The target is coenzyme PQQ synthesis protein D (PqqD) from Streptomyces.

Target sequence: MNLELPGHVSVTHTDDGGVLLDESTGEYWEINQSGAAVLRMLLEGASEQEAAQALIADLRPGEISPEGAVADIRELLAQLRAAELVVTS

Starting nanobody, numbered sequentially rather than by an antibody scheme: DVQLVESGGGLVQPGGSLRLSCAASGFTFSISAMGWFRQAPGKEREFIGAITYNQILAFYAVSEKGRFTISRDNSKNTLYLQMNSLRPEDTAVYYCAAQRNMRPEEDSYDYWGQGTLVTVSS

All structures here are computed models, and all binding outcomes are predictions rather than measurements.

With D107I in CDR3, the binder likely ranked above the starting design in predicted binding. Its Asp107 had only grazed the target's Ala82, whereas isoleucine settled against Ala78 and Gln79 on the same helix. This alanine-rich patch probably suited a nonpolar side chain better than a carboxylate. The binder's Ala50 lost its contact with Gln79, but the variant became the running best.

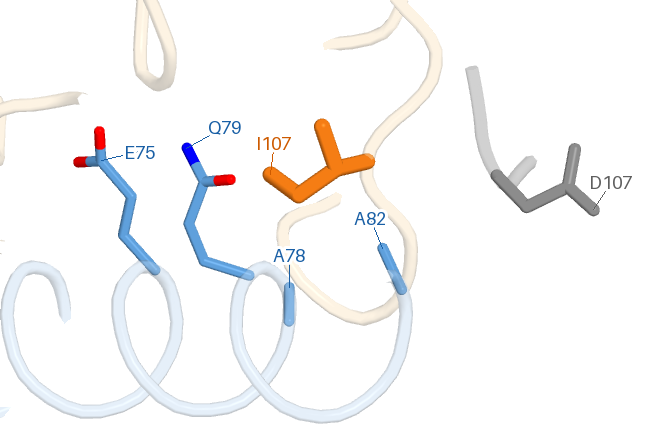
D107I with the old binder laid onto the new pose, showing the old side chain in gray, the new one in orange, and target Glu75, Ala78, Gln79 and Ala82 in blue. Only one of the repeated predictions is pictured each time, with dashes for its possible hydrogen bonds; only those that persist from model to model count as bonds in the text.

With S32M in CDR1, the binder was predicted to grip the target worse. Serine had sat at the edge of the target's Glu75, and methionine found no lasting partner. It may simply have left a greasy side chain exposed, and Ser32 stayed.

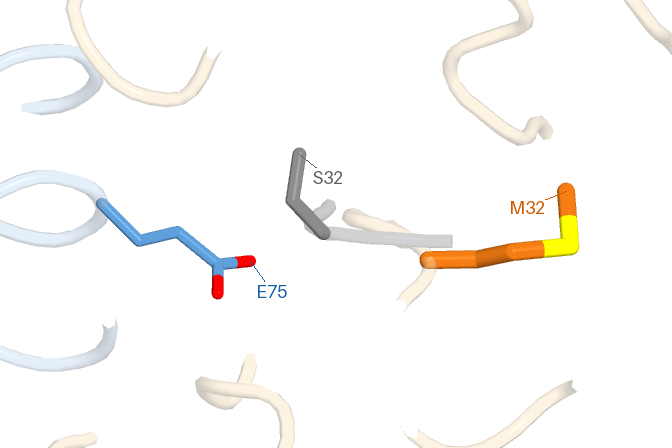
S32M beside target Glu75.

Introduced into CDR2, Y53R improved the predicted affinity. Tyrosine had held the target's Glu75 through a backbone hydrogen bond. Arginine kept that bond, added a salt bridge to Glu75, and lay against both it and the target's Ala71. A long, positive side chain seemed a good match for this acidic stretch of helix, and the swap was carried forward.

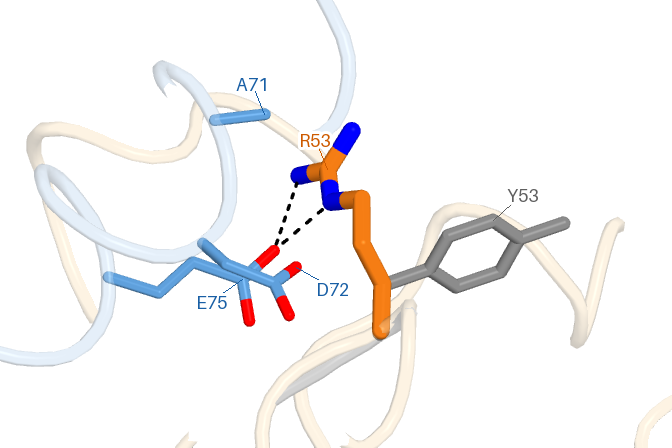
Y53R with target Ala71, Asp72 and Glu75.

For I107Y, the computed binding verdict was unfavorable. Tyrosine touched and hydrogen-bonded to the target's Gln79 but gave up isoleucine's contact with Ala78, while the binder's Pro104 came away from target Arg74. The ring probably fitted this patch less well than a compact aliphatic group, so Ile107 remained.

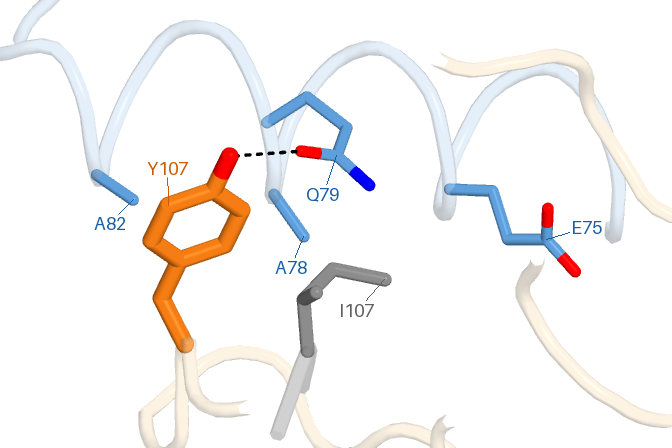
I107Y with target Glu75, Ala78, Gln79 and Ala82.

With E105R in CDR3, the variant likely ranked alongside the running best in predicted binding. Glutamate had brushed the target's Arg74, Ala78 and Arg81, and arginine brushed only Arg81. Nearby contacts shifted both ways. Such a loosely engaged position apparently tolerated even a charge reversal, but the swap was not kept.

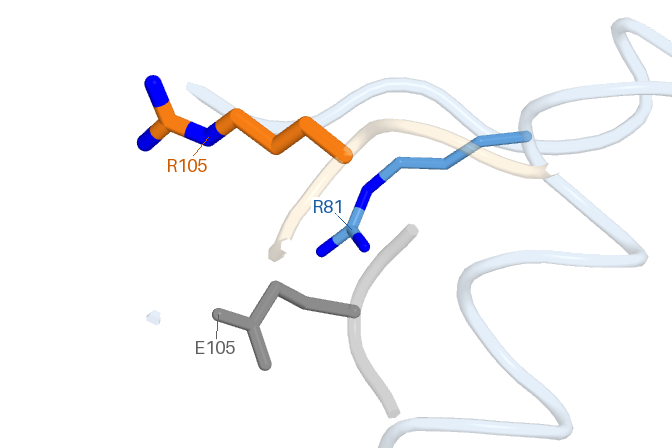
E105R near target Arg81, with the old binder laid onto the new pose.

With A58K in CDR2 and R103D in CDR3, the modelled binder gripped the target better, and both swaps joined the running best. Lys58 made the same backbone hydrogen bonds and packing with target Asn32 as alanine had, and neither residue at binder position 103 engaged the target steadily. Elsewhere, the binder's Ser63 gained a hydrogen bond to target Glu30, while its Phe59 left target Ala83. These contacts did not clearly explain the gain, and neither swap can be credited alone.

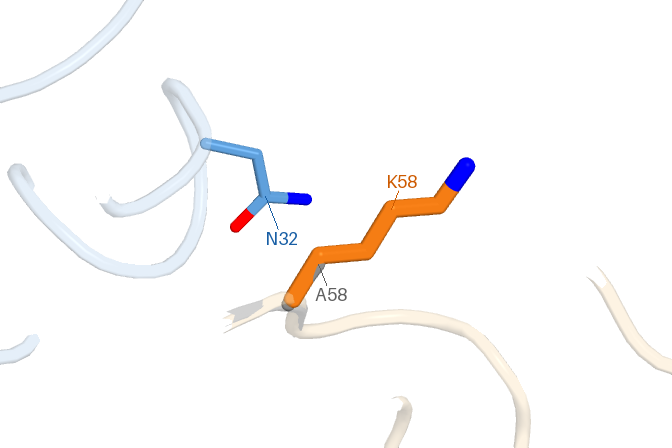
A58K beside target Asn32.

Introduced into CDR2, T52G severely compromised the predicted affinity. Threonine had hydrogen-bonded to the target's Asp72 and rested against Asp72 and Glu75, both of which glycine hardly reached. The binder's neighbouring Arg53 and Asn54 also lost backbone-mediated hydrogen bonds to target Glu75, Gly68 and Asp72. Thr52 probably both anchored the loop and held it in shape, and it was retained.

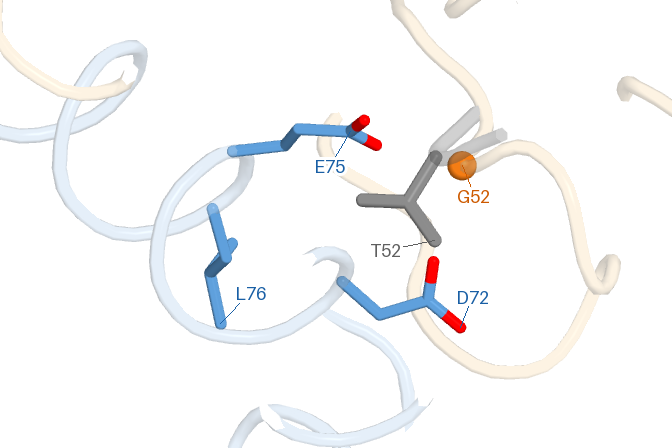
T52G with target Asp72, Glu75 and Leu76.

For E106Y with Y109V, both in CDR3, the computed verdict was strongly unfavorable. Position 106 went from skimming target Ala78 to having no stable contact. Valine at 109 could not replace tyrosine's hydrogen bond to target Gln79, although the binder's Gln99 picked one up. Losing Tyr109 was a plausible cause, but the swaps were not tested separately. Both were dropped.

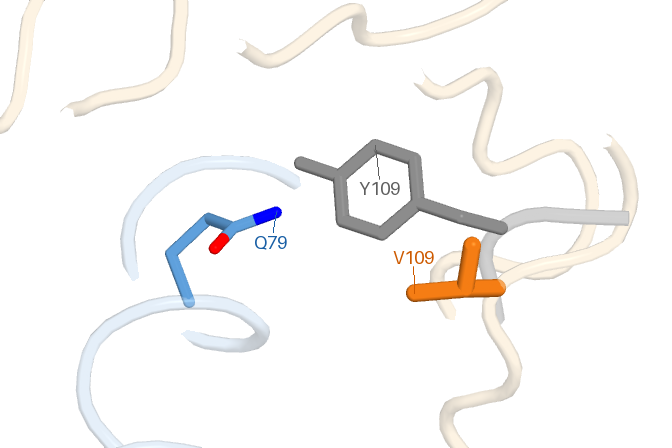
Y109V beside target Gln79.

With E105G, the binder likely ranked level with the running best in predicted binding. In the running best's model, Glu105 now formed a salt bridge with target Arg74 and a backbone hydrogen bond to target Arg81. Glycine kept only the backbone bond, suggesting that the salt bridge was worth little, as is common at exposed sites. Glu105 stayed.

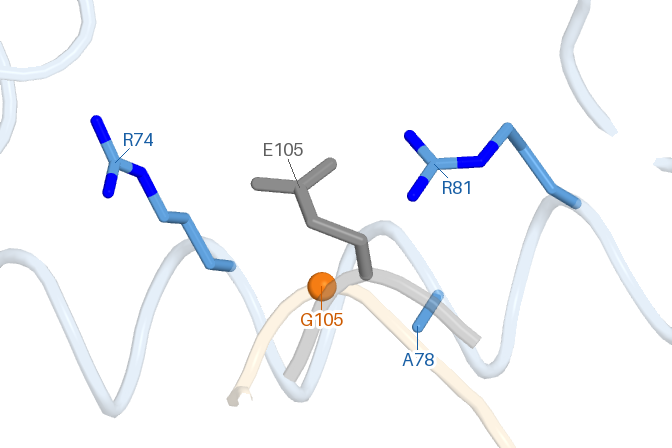
E105G with target Arg74, Ala78 and Arg81.

With I107V, the binder was expected to grip the target about the same. Valine preserved the contacts with target Ala78 and Gln79 and added Ala82. That supported the idea that this patch preferred a small, branched hydrophobic group to aspartate or tyrosine. The running best kept isoleucine.

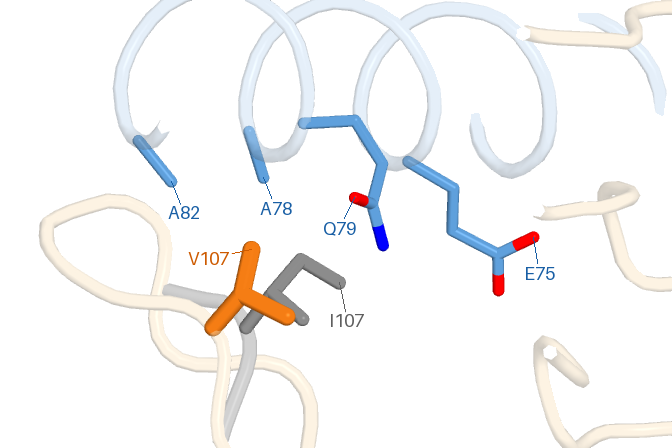
I107V with target Glu75, Ala78, Gln79 and Ala82.

Introduced together into CDR2, R53V and L57N sharply reduced the predicted affinity. Val53 kept the backbone bond to target Glu75 but lost the salt bridge. The binder's Leu57 had nestled among target Ser34, Leu55, Asp72, Ile73 and Leu76. Asparagine packed against only Leu76, while hydrogen-bonding to Ser34 and the backbone of Gly35. Those polar bonds probably could not repay the lost hydrophobic packing and charge pairing, though each swap's share was unknown. Neither was kept.

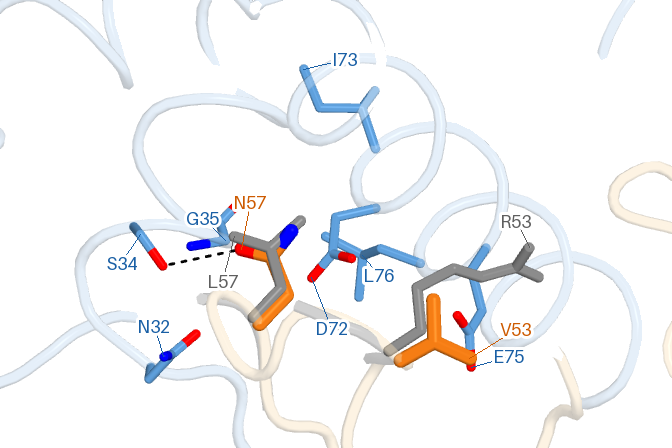
L57N and R53V with target Asn32, Ser34, Gly35, Asp72, Ile73, Glu75 and Leu76.

For L57Y alone, the predicted binding verdict was strongly unfavorable. Tyrosine retained most of leucine's partners and reached target Gly35 and Val38, but it lost target Leu55, and the binder's Ile56 slipped off target Leu59. Touching more residues did not mean a better fit, perhaps because the ring was too bulky or its hydroxyl too polar for the pocket. Leu57 stayed.

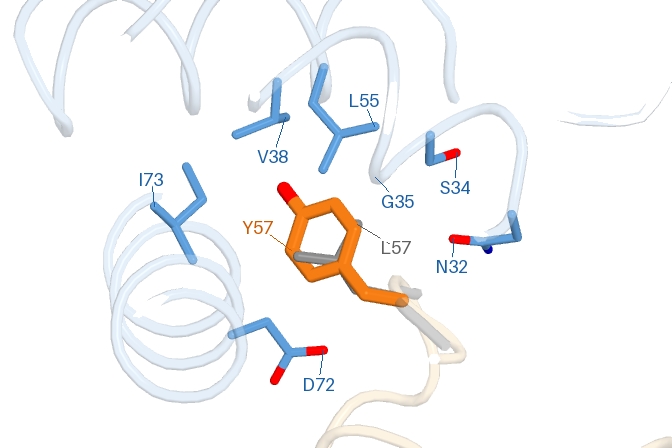
L57Y with target Asn32, Ser34, Gly35, Val38, Leu55, Asp72 and Ile73.

With Q55G in CDR2, the variant likely ranked above the running best in predicted binding, and it took its place. Glutamine and glycine both made only glancing contact with target Asp72, but the binder's adjacent Ile56 now leaned on that residue. Glycine may have let the loop turn more comfortably, although the contacts alone did not establish that.

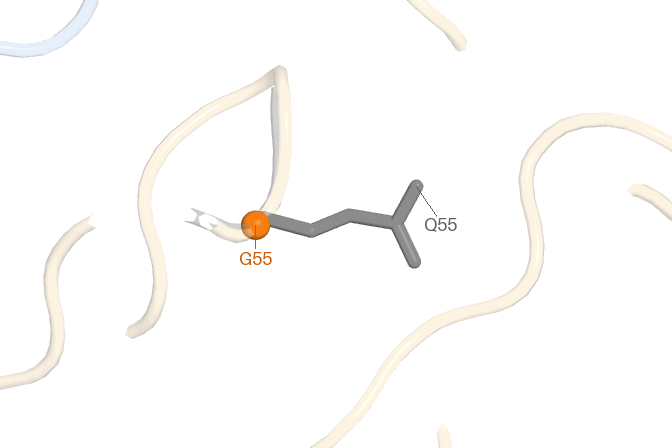
Q55G, with no target residue close enough to be drawn.

With P104L in CDR3, the modelled grip on the target was about the same. Proline had rested on target Arg74 and Glu75. Leucine kept Arg74, let go of Glu75 and gained a backbone hydrogen bond to target Arg81. It looked like an even trade, and Pro104 was retained.

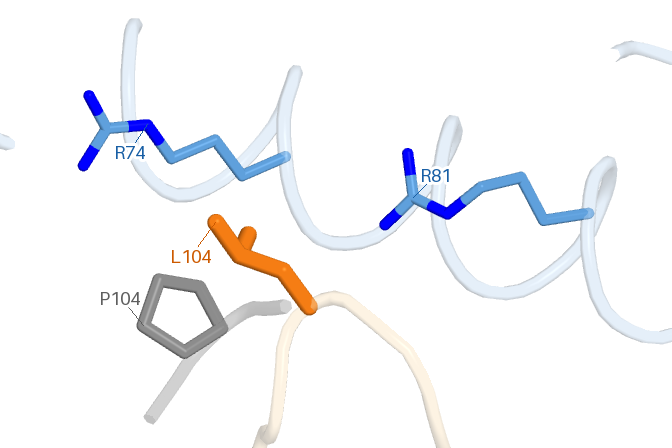
P104L with target Arg74 and Arg81, the old binder laid onto the new pose.

Introduced as a pair, R53Y and L57F left the predicted affinity badly compromised. Tyr53 still lay against target Ala71 and Glu75 and added a backbone bond to Asp72, but the salt bridge was gone. Phe57 kept all of leucine's partners and extended to target Gly35 and Val38, while the binder's Ala33 and Ala50 lost contact with target Glu75 and Gln79. Undoing Y53R probably cost something, and the ring at 57 may have crowded the pocket, but this variant could not separate the two. Both were discarded.

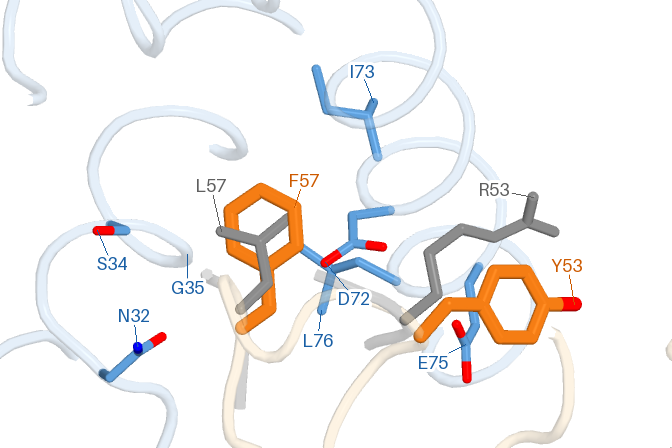
L57F and R53Y with target Asn32, Ser34, Gly35, Asp72, Ile73, Glu75 and Leu76.

For N54D in CDR2, the computed binding verdict was neutral. Aspartate kept the packing against target Ile64 and Asp72 and the backbone bond to Asp72. It lost asparagine's other hydrogen bonds, to Gly68 and Asp72, and put a negative charge beside Asp72. New contacts from binder Thr52 to target Leu76 and from the backbone of binder Arg53 to Asp72 may have compensated. Asn54 stayed.

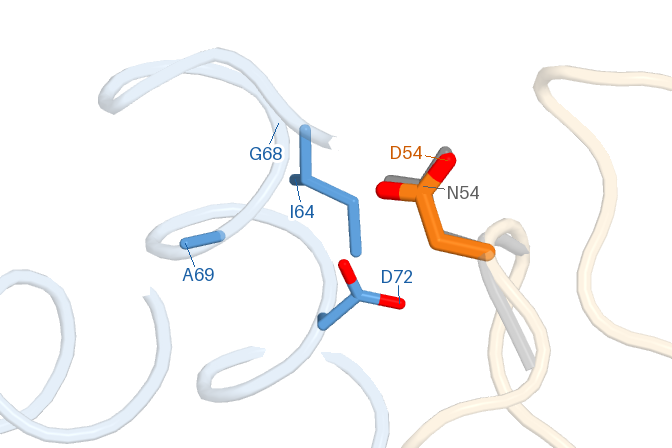
N54D with target Ile64, Gly68, Ala69 and Asp72.

The best design overall carried Y53R, Q55G, A58K, R103D and D107I. It was predicted to bind far better than the starting nanobody, with a confidently modelled interface.

Final sequence: DVQLVESGGGLVQPGGSLRLSCAASGFTFSISAMGWFRQAPGKEREFIGAITRNGILKFYAVSEKGRFTISRDNSKNTLYLQMNSLRPEDTAVYYCAAQRNMDPEEISYDYWGQGTLVTVSS

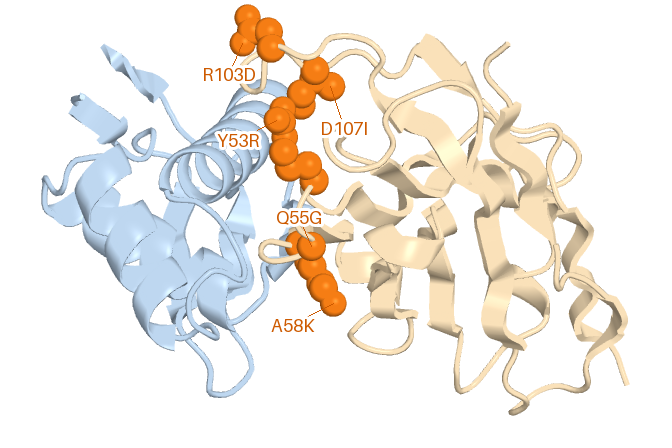
The whole final complex, with the target in pale blue, the binder in pale orange and the side chains that differ from the start as orange spheres.

Against PqqD, the predictions favored an interface built around the binder's CDR2: threonine at 52 to hydrogen-bond with target Asp72, arginine at 53 to pair with Glu75, glycine at 55 in the loop, and leucine at 57 for the pocket lined by target Leu55, Ile73 and Leu76. Binder residues 58 and 60 paired backbone to backbone with target Asn32 and Glu30, and the binder's Phe59, never varied, covered a patch around target Trp29, Ile31 and Leu80. In CDR3, the models favored isoleucine or valine at 107 against target Ala78 and Gln79, and probably tyrosine at 109 to bond with Gln79. Lys58 and Asp103 were favored as a pair, while binder positions 54, 104 and 105 tolerated the swaps tried.

The predictions argued against methionine at binder position 32, glycine at 52, aspartate or tyrosine at 107, and tyrosine at 57. Asparagine and phenylalanine at 57 also looked risky, though each was seen only alongside the loss of Arg53.